# Designing a minibinder against a dynein light chain: a round-by-round notebook

## The starting design and how it sits

The target is a dynein light chain from Basidiomycota, a small protein associated with the dynein motor. The binder is a minibinder of 94 residues. Structures and outcomes alike are computed: complexes are modelled and their interfaces assessed, and nothing is measured.

Target sequence: MSEKVDTSNETSVATKDGLGSAPKAIIKNVDMSEEMQQESVDIASHALEKFNVEKDIAAQIKKEFDRRHGPTWHVVVGKNFGSYVTHETKHFIYFYVGSLAILIWKS

Starting binder sequence: GEVLFEIEYRNITGRASQDPDDPNIITVTIFRDGEVVRELEFNLKEILKEKGEDEVTVEVEVIVLDEDGNKVKVRIILIVLKGSFAIVVFLEDN

The two are predicted to dock like this:
């Protein structure tokens, strides 16, 4: 059997808007509590409703994380990127909402 | 160097790597069909020293051409802190 490894690394997470056409979130890589994973998806989805420019989306997500959890959080938003970050244990998530990749971490 | 990650878009590959002998040296190498077309080197220690700050963000953009002659933008975001760093490499349409 030929199988693509790491399909278990992808997790679909529903956005809070279960009725609308909100895009699904797909978690690609994570070191973060389940509660904070859902929070990340919710905050990102909300930011995507308000902003269209990737830097503005990132800034909004960072603002909310810094407010809720204290500084210093970093957020990158884009369509096709690779990354390497050093992060505080349990404070890293990399996920997609639609075609947009979102990276959140605390250093 | 030790490969941190690779990212692909069309026939362009971006590779971020760290010098195994000097962890302050980070290199981004851009390949087209496996052939190097651009290489950028960053010295984390010198970046912090020159800015005199606790955290420095460096953004760099370069343009490369894919096999069809279309522009591919390579955007690099490097965040440097004392004892740590983050590097993000985008491959996207120009």
């Amino acid at each position: 059997m030929s199988e693509k490894v790491d399909t278990s690394n992808e997790t679909s997470v529903a956005t809070k808007d279960g009725l609308g056409s909100a895009p699904k979130a797909i978690i690609k890589n994570v070191d973060m509590s389940e509660e904070m994973q859902q929070e990340s998806v919710d905050i990102a989805s909300h930011a995507l409703e308000k902003f269209n420019v990737e830097k503005d989306i990132a800034a909004q997500i960072k603002k909310e994380f810094d407010r809720r959890h204290g500084p210093t959080w970093h957020v990158v938003v884009g369509k096709n990127f690779g990354s390497y970050v050093t992060h505080e244990t349990k404070h890293f998530i990399y996920f997609y909402v639609g075609s947009l990749a979102i990276l959140i971490w605390k250093s | 160097g030790e490969v941190l990650f690779e990212i692909e878009y069309r026939n362009i590959t971006g590779r971020a790597s760290q010098d195994p002998d000097d962890p302050n040296i980070i290199t981004v190498t851009i390949f087209r069909d496996g052939e190097v077309v651009r290489e950028l080197e960053f010295n984390l220690k010198e970046i912090l020293k020159e800015k005199g700050e606790d955290e420095v963000t460096v953004e760099v953009e370069v343009i490369v051409l894919d096999e069809d002659g279309n522009k591919v933008k390579v955007r690099i975001i490097l965040i440097v802190l004392k004892g740590s760093f983050a590097i993000v490499v985008f491959l996207e349409d120009n």

In the model, two binder strands carry most of the interface. Strand 7 runs antiparallel to a target strand, and its Phe85, Ile87, Val89 and Leu91 make backbone hydrogen bonds with the target's Thr86, Tyr84, Gly82 and Asn80. Between them, binder Ala86 meets target Val85 and Trp105, while binder Val88 and Phe90 rest against target Val76 and Phe81.

Binder strand 1 adds a second layer. Its Leu4 touches target Tyr84, Phe5 covers target Gly82, Ser83 and Tyr84, and Ile7 sits on target Asn80 and Phe81. The backbone of binder Glu8 bonds to target Asn80. On binder strand 6, Ile79 leans on target Trp105.

Each round replaces one or more residues in the best sequence so far, called the parent sequence.

## Round 1: L81K

A single replacement, L81K, on binder strand 6. The variant is a better predicted binder and becomes the parent sequence. Leu81 makes only slight contact with target Ser107, near the end of the target chain. Lys81 forms a hydrogen bond to the backbone of that serine. A likely reason is polarity: the long, charged lysine can bond where leucine cannot.

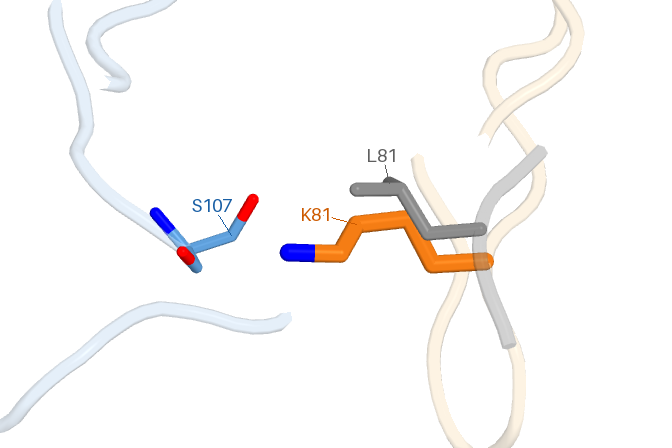
Close-up of L81K, with the old side chain in gray, the new one in orange and target Ser107 in blue. Here and below, any dashes link polar atoms that lie close in one sampled model; a bond that most other predictions lack is treated as absent in the text.

## Round 2: I7V, K51A, V88I

Three replacements: I7V on binder strand 1, K51A on helix 1 and V88I on strand 7. Together they are predicted to be harmless, with no real gain, so the parent sequence stays. Val7 keeps the contacts of Ile7 with target Asn80 and Phe81, and Ile88 keeps those of Val88 with target Val76, Phe81 and Ser83. Residue 51 has no steady target contact either way. The aliphatic swaps are small changes in size, which probably explains the even result.

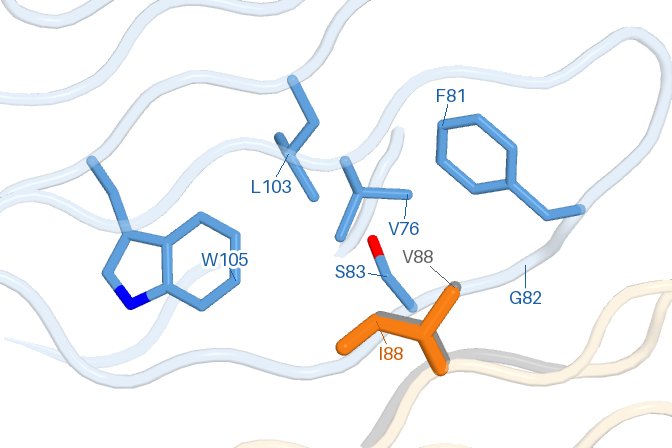
Close-up of V88I, with target Val76, Phe81, Gly82, Ser83, Leu103 and Trp105.

## Round 3: E55Y, R75F, F85W

E55Y lies in a binder loop, R75F on strand 6 and F85W on strand 7. The trio is predicted to be harmless but no improvement, and the parent sequence is kept. Tyr55 settles against target Thr72 and His74, where Glu55 only grazes the histidine. Phe75 gives up the faint contacts of Arg75 with target Glu54 and Val77. Trp85 keeps both the contact with target Tyr84 and the backbone bonds to target Thr86, perhaps because one large aromatic ring replaces another.

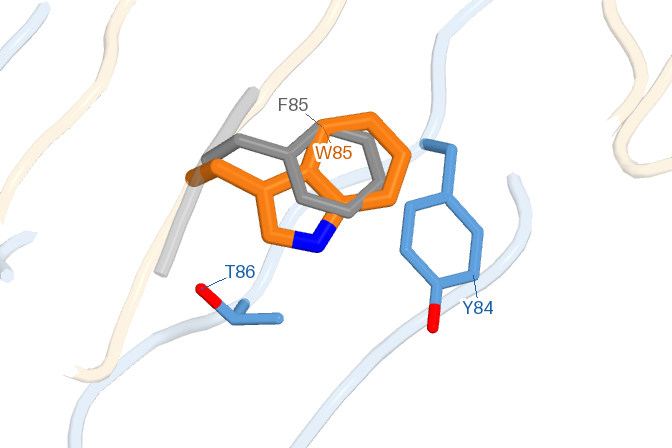
Close-up of F85W, with target Tyr84 and Thr86.

## Round 4: S84A

One replacement on binder strand 7, S84A, removes a hydroxyl group. It makes no clear difference to predicted binding, and the parent sequence is unchanged. Ser84 has only a marginal contact with target Thr86, and Ala84 has the same. With so little contact to begin with, the lost polarity probably has little to act on.

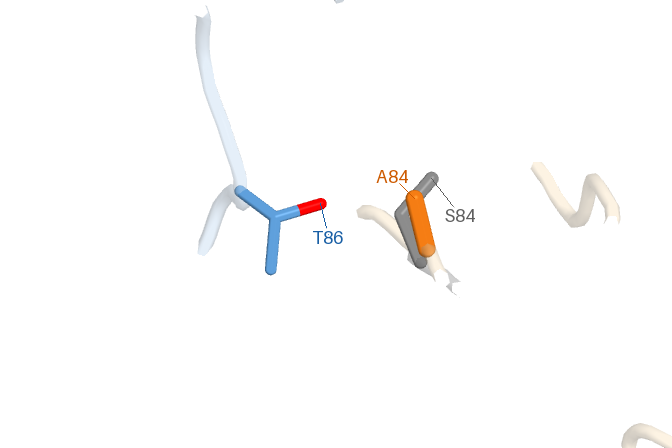
Close-up of S84A, with target Thr86.

## Round 5: E8N, K81L, V89S

This round combines E8N on binder strand 1, K81L on strand 6 and V89S on strand 7. The result is a far poorer predicted binder, and the parent sequence stands. Asn8 loses the backbone hydrogen bond to target Asn80. Leu81 still rests on target Ser107 but no longer bonds to it. Ser89 keeps its backbone pairing with target Gly82, so that contact does not account for the drop. Losing the polar lysine may contribute, though the three changes cannot be separated here.

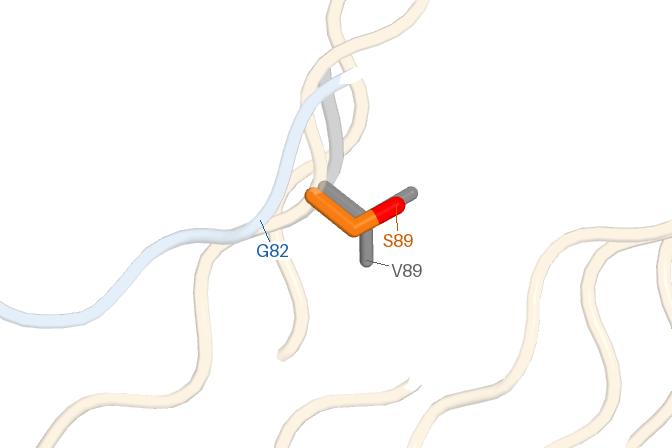
Close-up of V89S, with target Gly82.

## Round 6: K81N, A86W, L91M

K81N is on binder strand 6, while A86W and L91M are on strand 7. As a set they are predicted to be strongly harmful, and the parent sequence is not replaced. Asn81 is shorter than lysine and hardly reaches target Ser107. Trp86 still meets target Val85 and Trp105, but it is far bulkier than alanine. Met91 keeps one of two backbone bonds to target Asn80, and binder Glu8 loses its own bond there. Binder Tyr9 and Phe85 gain contacts with target Asn80 and Thr86. Crowding by the tryptophan is one plausible cause, not an isolated one.

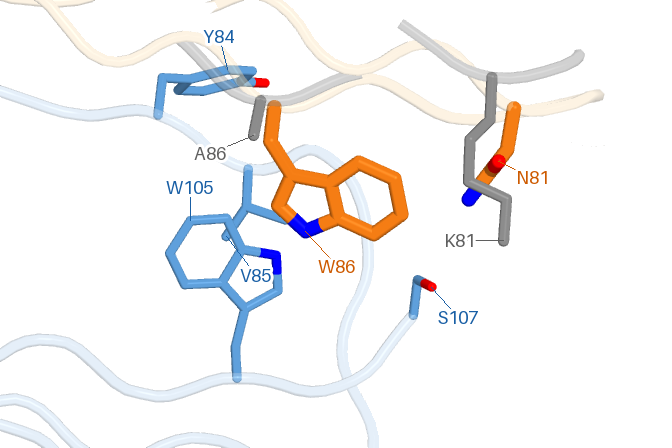
Close-up of A86W and K81N, with target Tyr84, Val85, Trp105 and Ser107.

## Round 7: K49E, I77L, A86G

K49E is on binder helix 1, I77L on strand 6 and A86G on strand 7. Together they give a better predicted binder, which becomes the new parent sequence. The contacts do not explain why. Gly86 has only slight contact with target Tyr84 and Val85, and it drops the packing of Ala86 against target Trp105. Binder Phe90 also loses target Gly78. Leu77 gains a faint touch on target Val76, while residue 49 stays away from the target. Which replacement helps remains open.

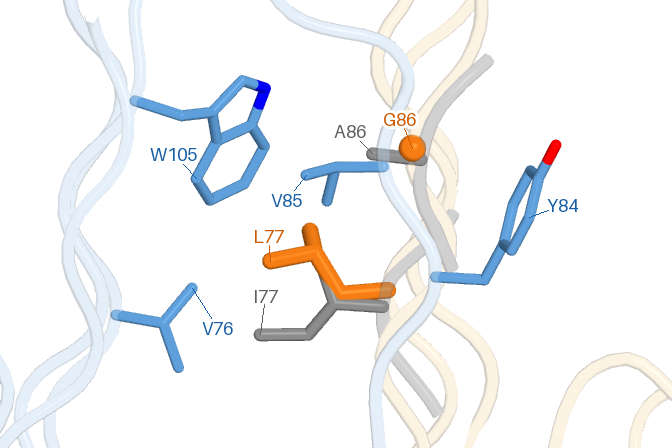
Close-up of A86G and I77L, with target Val76, Tyr84, Val85 and Trp105.

## Round 8: I7Y, I87S, F90W

Here I7Y changes binder strand 1, and I87S and F90W change strand 7. The triple variant is a far poorer predicted binder, so the parent sequence is retained. The model no longer places it reliably on the target, and its new contacts cannot be read. In the parent, Ile7 covers target Asn80 and Phe81, Ile87 pairs through its backbone with target Tyr84, and Phe90 rests on target Val76 and Phe81. The combination alters both size and polarity at these three contact positions, which may be too much at once.

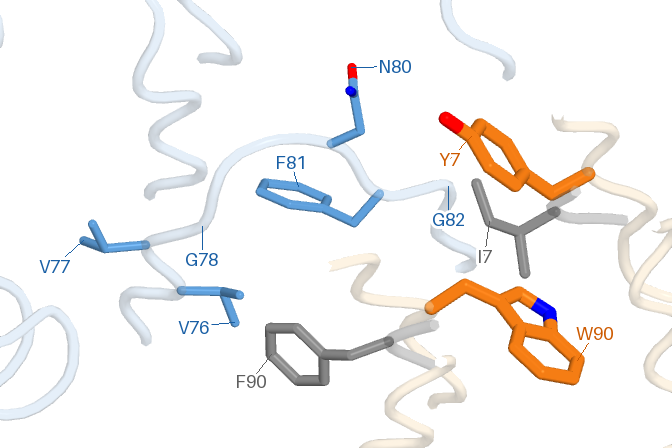
Close-up of I7Y and F90W, with target Val76, Val77, Gly78, Asn80, Phe81 and Gly82.

## Round 9: E55L, L78V, S84A

E55L falls in a binder loop, L78V on strand 6 and S84A on strand 7. This variant is a better predicted binder and is carried forward as the parent sequence. Leu55 now packs against target His74, where Glu55 only brushes it and target Thr72. Residue 78 has no steady target contact, and residue 84 keeps its marginal ones. S84A alone makes no clear difference in an earlier parent, so the gain more likely involves the other two. Trading a charge for a nonpolar side chain beside the histidine may help.

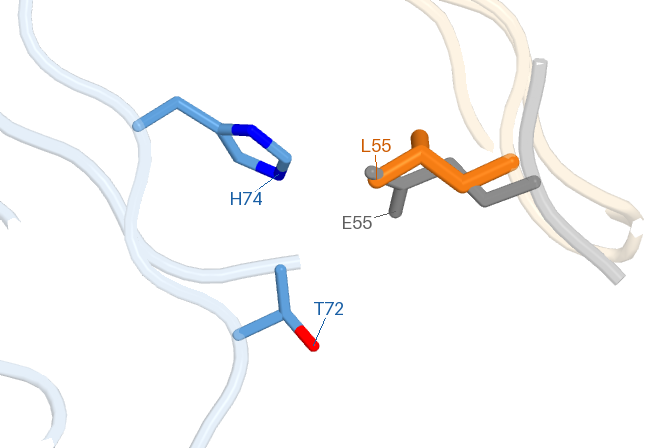
Close-up of E55L, with target Thr72 and His74.

## Round 10: F5N, I79Q, A84Y

F5N sits on binder strand 1, I79Q on strand 6 and A84Y on strand 7. The combination is predicted to be severely harmful, and the parent sequence remains. The binder shifts on the target. Asn5 keeps target Tyr84 and pairs through its backbone with Ser83, but loses the broader cover of phenylalanine. Gln79 gives up target Trp105 for a slight touch on His74, and Tyr84 of the binder presses on target Ser107. Replacing two nonpolar contact residues with polar ones is a likely part of the problem, though the bulky Tyr84 may share in it.

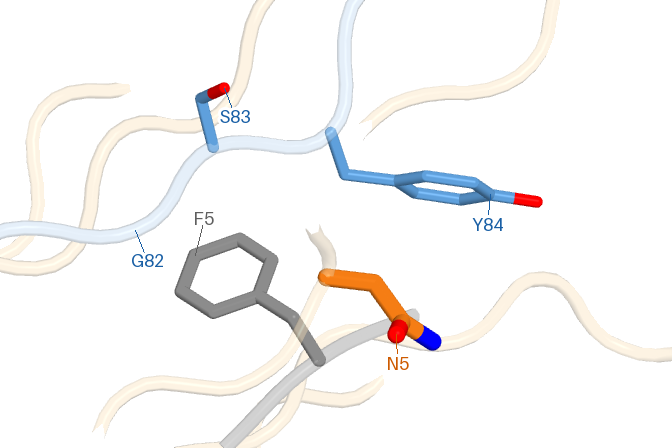
Close-up of F5N, with target Gly82, Ser83 and Tyr84.

## Round 11: V88L

A lone replacement on binder strand 7, V88L, exchanges one aliphatic side chain for a slightly larger one. It gives a poorer predicted binder, and the parent sequence holds its place. Yet Leu88 touches the same target residues as Val88: Val76, Phe81 and Ser83. Binder Ile87 even gains packing on target Tyr84. The listed contacts leave this loss unexplained.

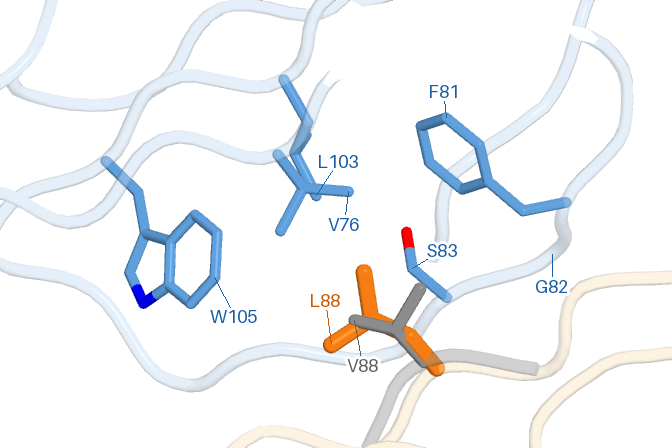
Close-up of V88L, with target Val76, Phe81, Gly82, Ser83, Leu103 and Trp105.

## Round 12: L91K

L91K, again a single replacement, puts a positive charge near the end of binder strand 7. It is predicted to be highly harmful, and the parent sequence does not change. Leu91 has two backbone hydrogen bonds to target Asn80, and Lys91 keeps one. Binder Glu8 loses its bond to the same asparagine. Near target Glu54, the close like charge passes from binder Glu92 to Asp93. Since this replacement acts alone, the loss is its own. A charged side chain probably suits this position less well than a nonpolar one.

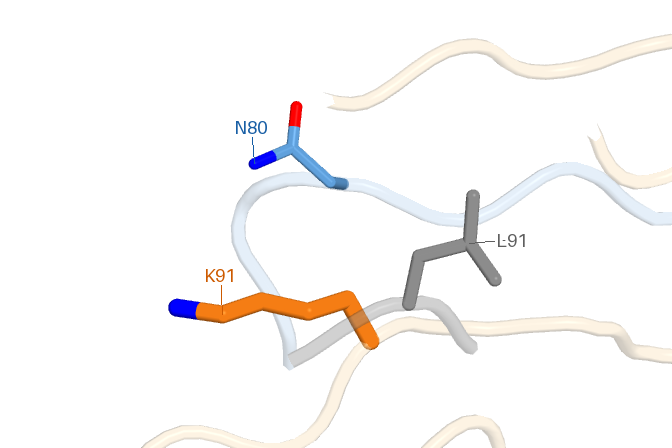
Close-up of L91K, the old binder laid onto the new pose, with target Asn80.

## Round 13: I7F, G86F, V88M

I7F is on binder strand 1, with G86F and V88M on strand 7. All three side chains grow, and the outcome is a far poorer predicted binder; the parent sequence stays. Phe7 keeps target Asn80 and Phe81 and adds Gly82. Phe86 gains target Ser83, Val85, Phe92 and Leu103, but Met88 loses Val76. The binder shifts, and its Glu8, Leu55 and Lys81 lose their contacts with target Asn80, His74 and Ser107. Added bulk may force that shift, so the new contacts come at the cost of old ones.

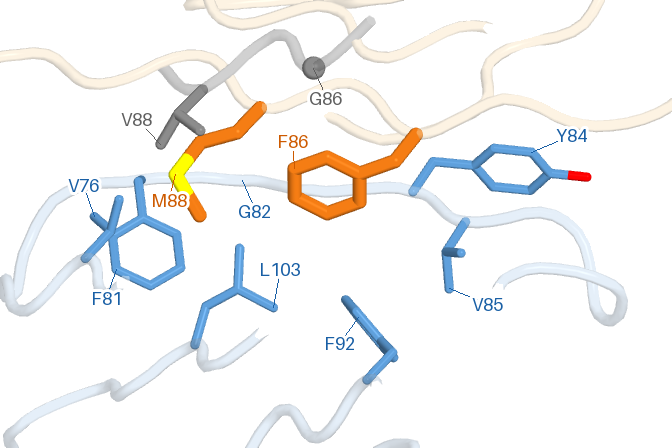
Close-up of V88M and G86F, with target Val76, Phe81, Gly82, Tyr84, Val85, Phe92 and Leu103.

## Round 14: F5H, I7S, K81H

F5H and I7S fall on binder strand 1, K81H on strand 6. The set is predicted to be harmless, neither better nor worse, and the parent sequence is kept. His5 holds all three of the contacts Phe5 has, with target Gly82, Ser83 and Tyr84. Ser7 has only slight contact with target Phe81 and Gly82. His81 keeps a hydrogen bond to target Ser107 and also meets Thr72. Keeping an aromatic ring at 5 and a polar group at 81 may offset the weaker contact at 7.

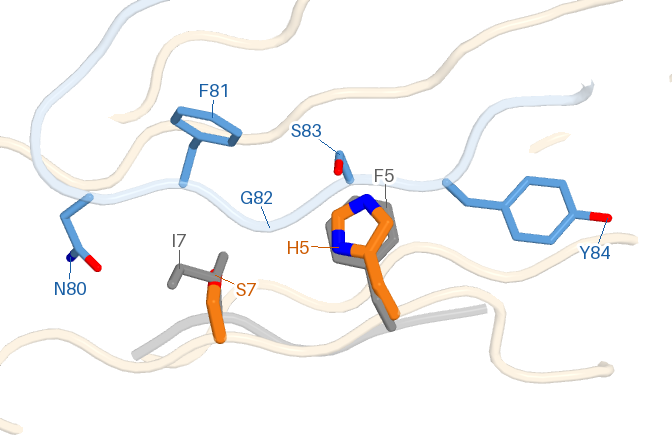
Close-up of F5H and I7S, with target Asn80, Phe81, Gly82, Ser83 and Tyr84.

## Round 15: F5Y, K81R, L91V

F5Y changes binder strand 1, K81R strand 6 and L91V strand 7. Predicted binding is about level with the parent sequence, which therefore stays. Tyr5 keeps the packing of Phe5 and adds a hydrogen bond to the backbone of target Gly82. Arg81 bonds to target Thr72 as well as the backbone of Ser107. Val91 preserves both backbone bonds to target Asn80. Each swap stays within its chemical class, aromatic, positive or aliphatic, which probably explains the tolerance. The extra hydrogen bonds bring no visible gain.

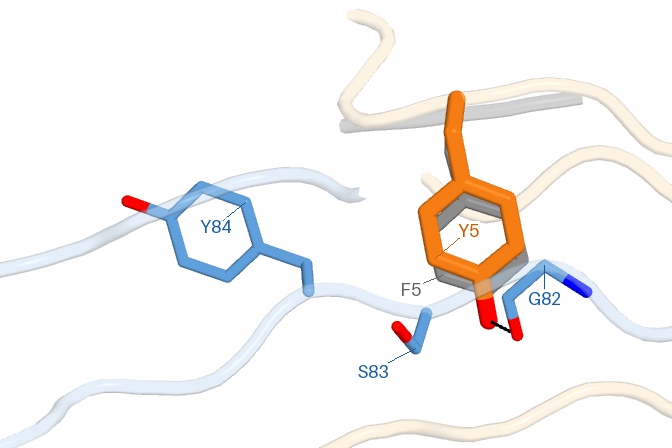
Close-up of F5Y, with target Gly82, Ser83 and Tyr84.

## Round 16: Y9I, K81M, F90M

Y9I is on binder strand 1, K81M on strand 6 and F90M on strand 7. The trio makes a far poorer predicted binder, leaving the parent sequence in place. Met90 still packs on target Phe81 but loses Val76. Met81 touches target Ser107 without the hydrogen bond. Ile9 has the same faint contact with target Asn80 as Tyr9. Losing the aromatic ring at 90 and the polar group at 81 may both matter, but the round cannot divide the blame.

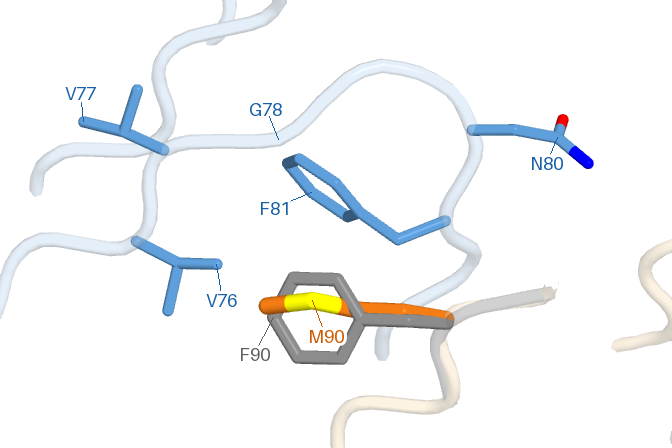
Close-up of F90M, with target Val76, Val77, Gly78, Asn80 and Phe81.

## Round 17: F5A, I7G, L91E

F5A and I7G trim binder strand 1, while L91E puts a negative charge on strand 7. The variant is predicted to be greatly harmful, and the parent sequence is retained. The model finds no dependable placement for it, so no contacts can be compared. In the parent, Phe5 and Ile7 together cover target residues Asn80 to Tyr84, and Leu91 pairs with Asn80. Removing most of that nonpolar surface while adding a charge probably weakens the predicted fit, in shares that remain unknown.

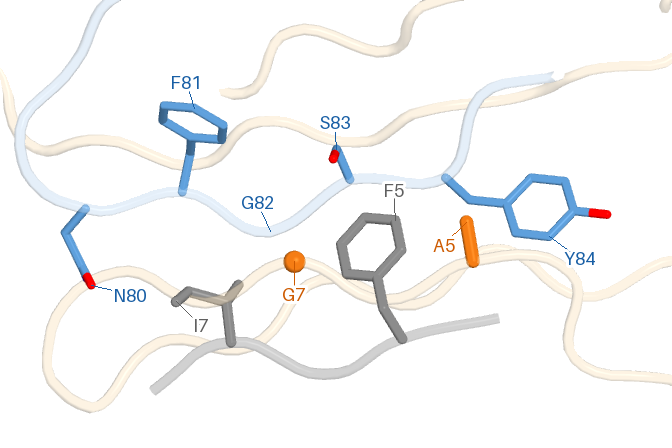
Close-up of F5A and I7G, the variant laid onto the earlier design's pose, with target Asn80, Phe81, Gly82, Ser83 and Tyr84.

## Round 18: V88Q

V88Q is a single replacement in the middle of binder strand 7. It yields a poorer predicted binder, and the parent sequence goes on unchanged. Gln88 touches the same target residues as Val88, namely Val76, Phe81 and Ser83, and adds a hydrogen bond to the serine. That bond does not rescue it. A polar side chain is probably a poor match for target Val76 and Phe81.

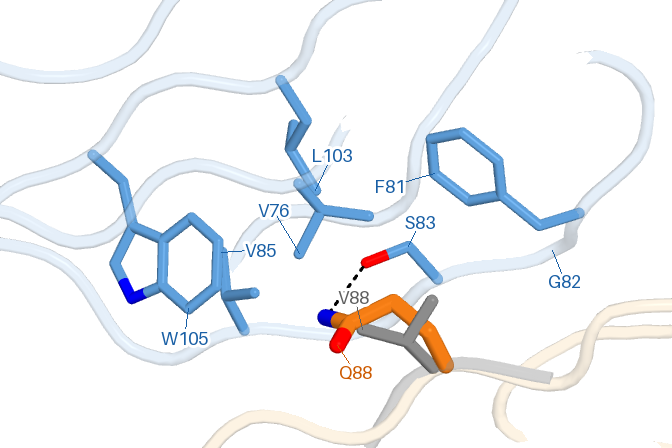
Close-up of V88Q, with target Val76, Phe81, Gly82, Ser83, Val85, Leu103 and Trp105.

## Round 19: E8N

E8N, alone this time, replaces a charged side chain on binder strand 1 with a neutral polar one. It is predicted to be harmless, with no gain, and the parent sequence stays. Asn8 keeps the hydrogen bond to target Asn80. The binder's backbone makes that bond, which probably explains why the side chain matters little.

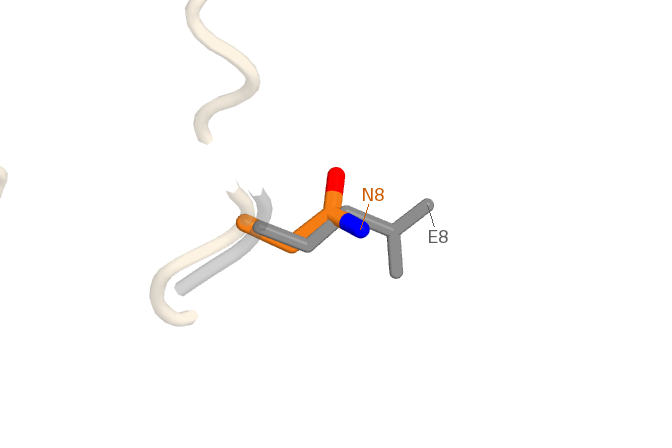
Close-up of E8N, with no target residue close enough to be drawn.

## The best design

The best design is the parent sequence set in round 9. It carries L81K, K49E, I77L, A86G, E55L, L78V and S84A, and it is a far better predicted binder than the starting design.

Final binder sequence: GEVLFEIEYRNITGRASQDPDDPNIITVTIFRDGEVVRELEFNLKEILEEKGEDLVTVEVEVIVLDEDGNKVKVRILVIVKKGAFGIVVFLEDN

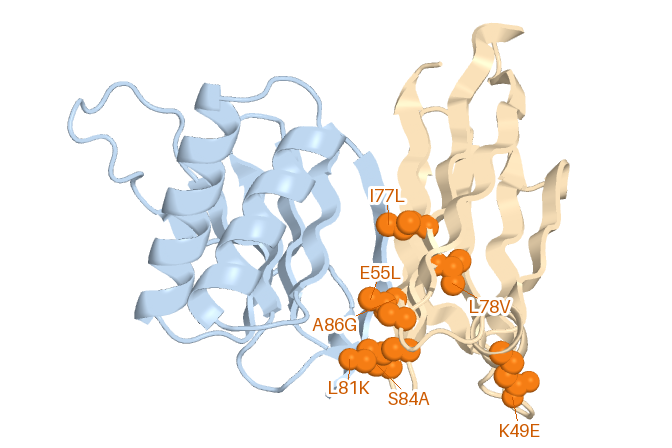
The whole final complex, target in pale blue and binder in pale orange, with the side chains that differ from the start as orange spheres.

## What this target wants from a binder

The predictions favor a binder strand paired with target residues Asn80 to Thr86, backed by a second strand. Backbone bonds alone are not enough: at 91, lysine keeps one and still fares far worse by itself. Leucine serves there, and valine is tolerated in company. Charge is best avoided, with glutamate appearing only in a failing combination.

At 88, valine is the safest choice. Isoleucine is harmless in a combination, but leucine and glutamine each lower predicted binding alone, although their contacts look intact. At 5, the predictions favor an aromatic ring: tyrosine and histidine are tolerated in combinations, while asparagine and alanine appear only in poor ones. Phenylalanine at 90 also looks worth keeping, since tryptophan and methionine both occur in much poorer variants, though never alone.

Position 7 is less clear. Valine and even serine pass in combinations, whereas tyrosine, phenylalanine and glycine occur only in failing ones. At 86, small residues look safest: glycine belongs to an improving set, and tryptophan and phenylalanine to harmful ones.

Beside target Ser107, position 81 wants a side chain long and polar enough to hydrogen bond. Lysine helps on its own, arginine and histidine are tolerated in combinations, and leucine is the weaker choice. Near target His74, a nonpolar residue at 55 may help, although leucine arrives there with other changes. Position 8 can be changed to asparagine, because its contact comes from the backbone.

The broad lesson is to protect the nonpolar core of the interface, put polar reach at its edge, and not to count contacts as proof. Several variants gain contacts without gaining predicted strength, and some lose both.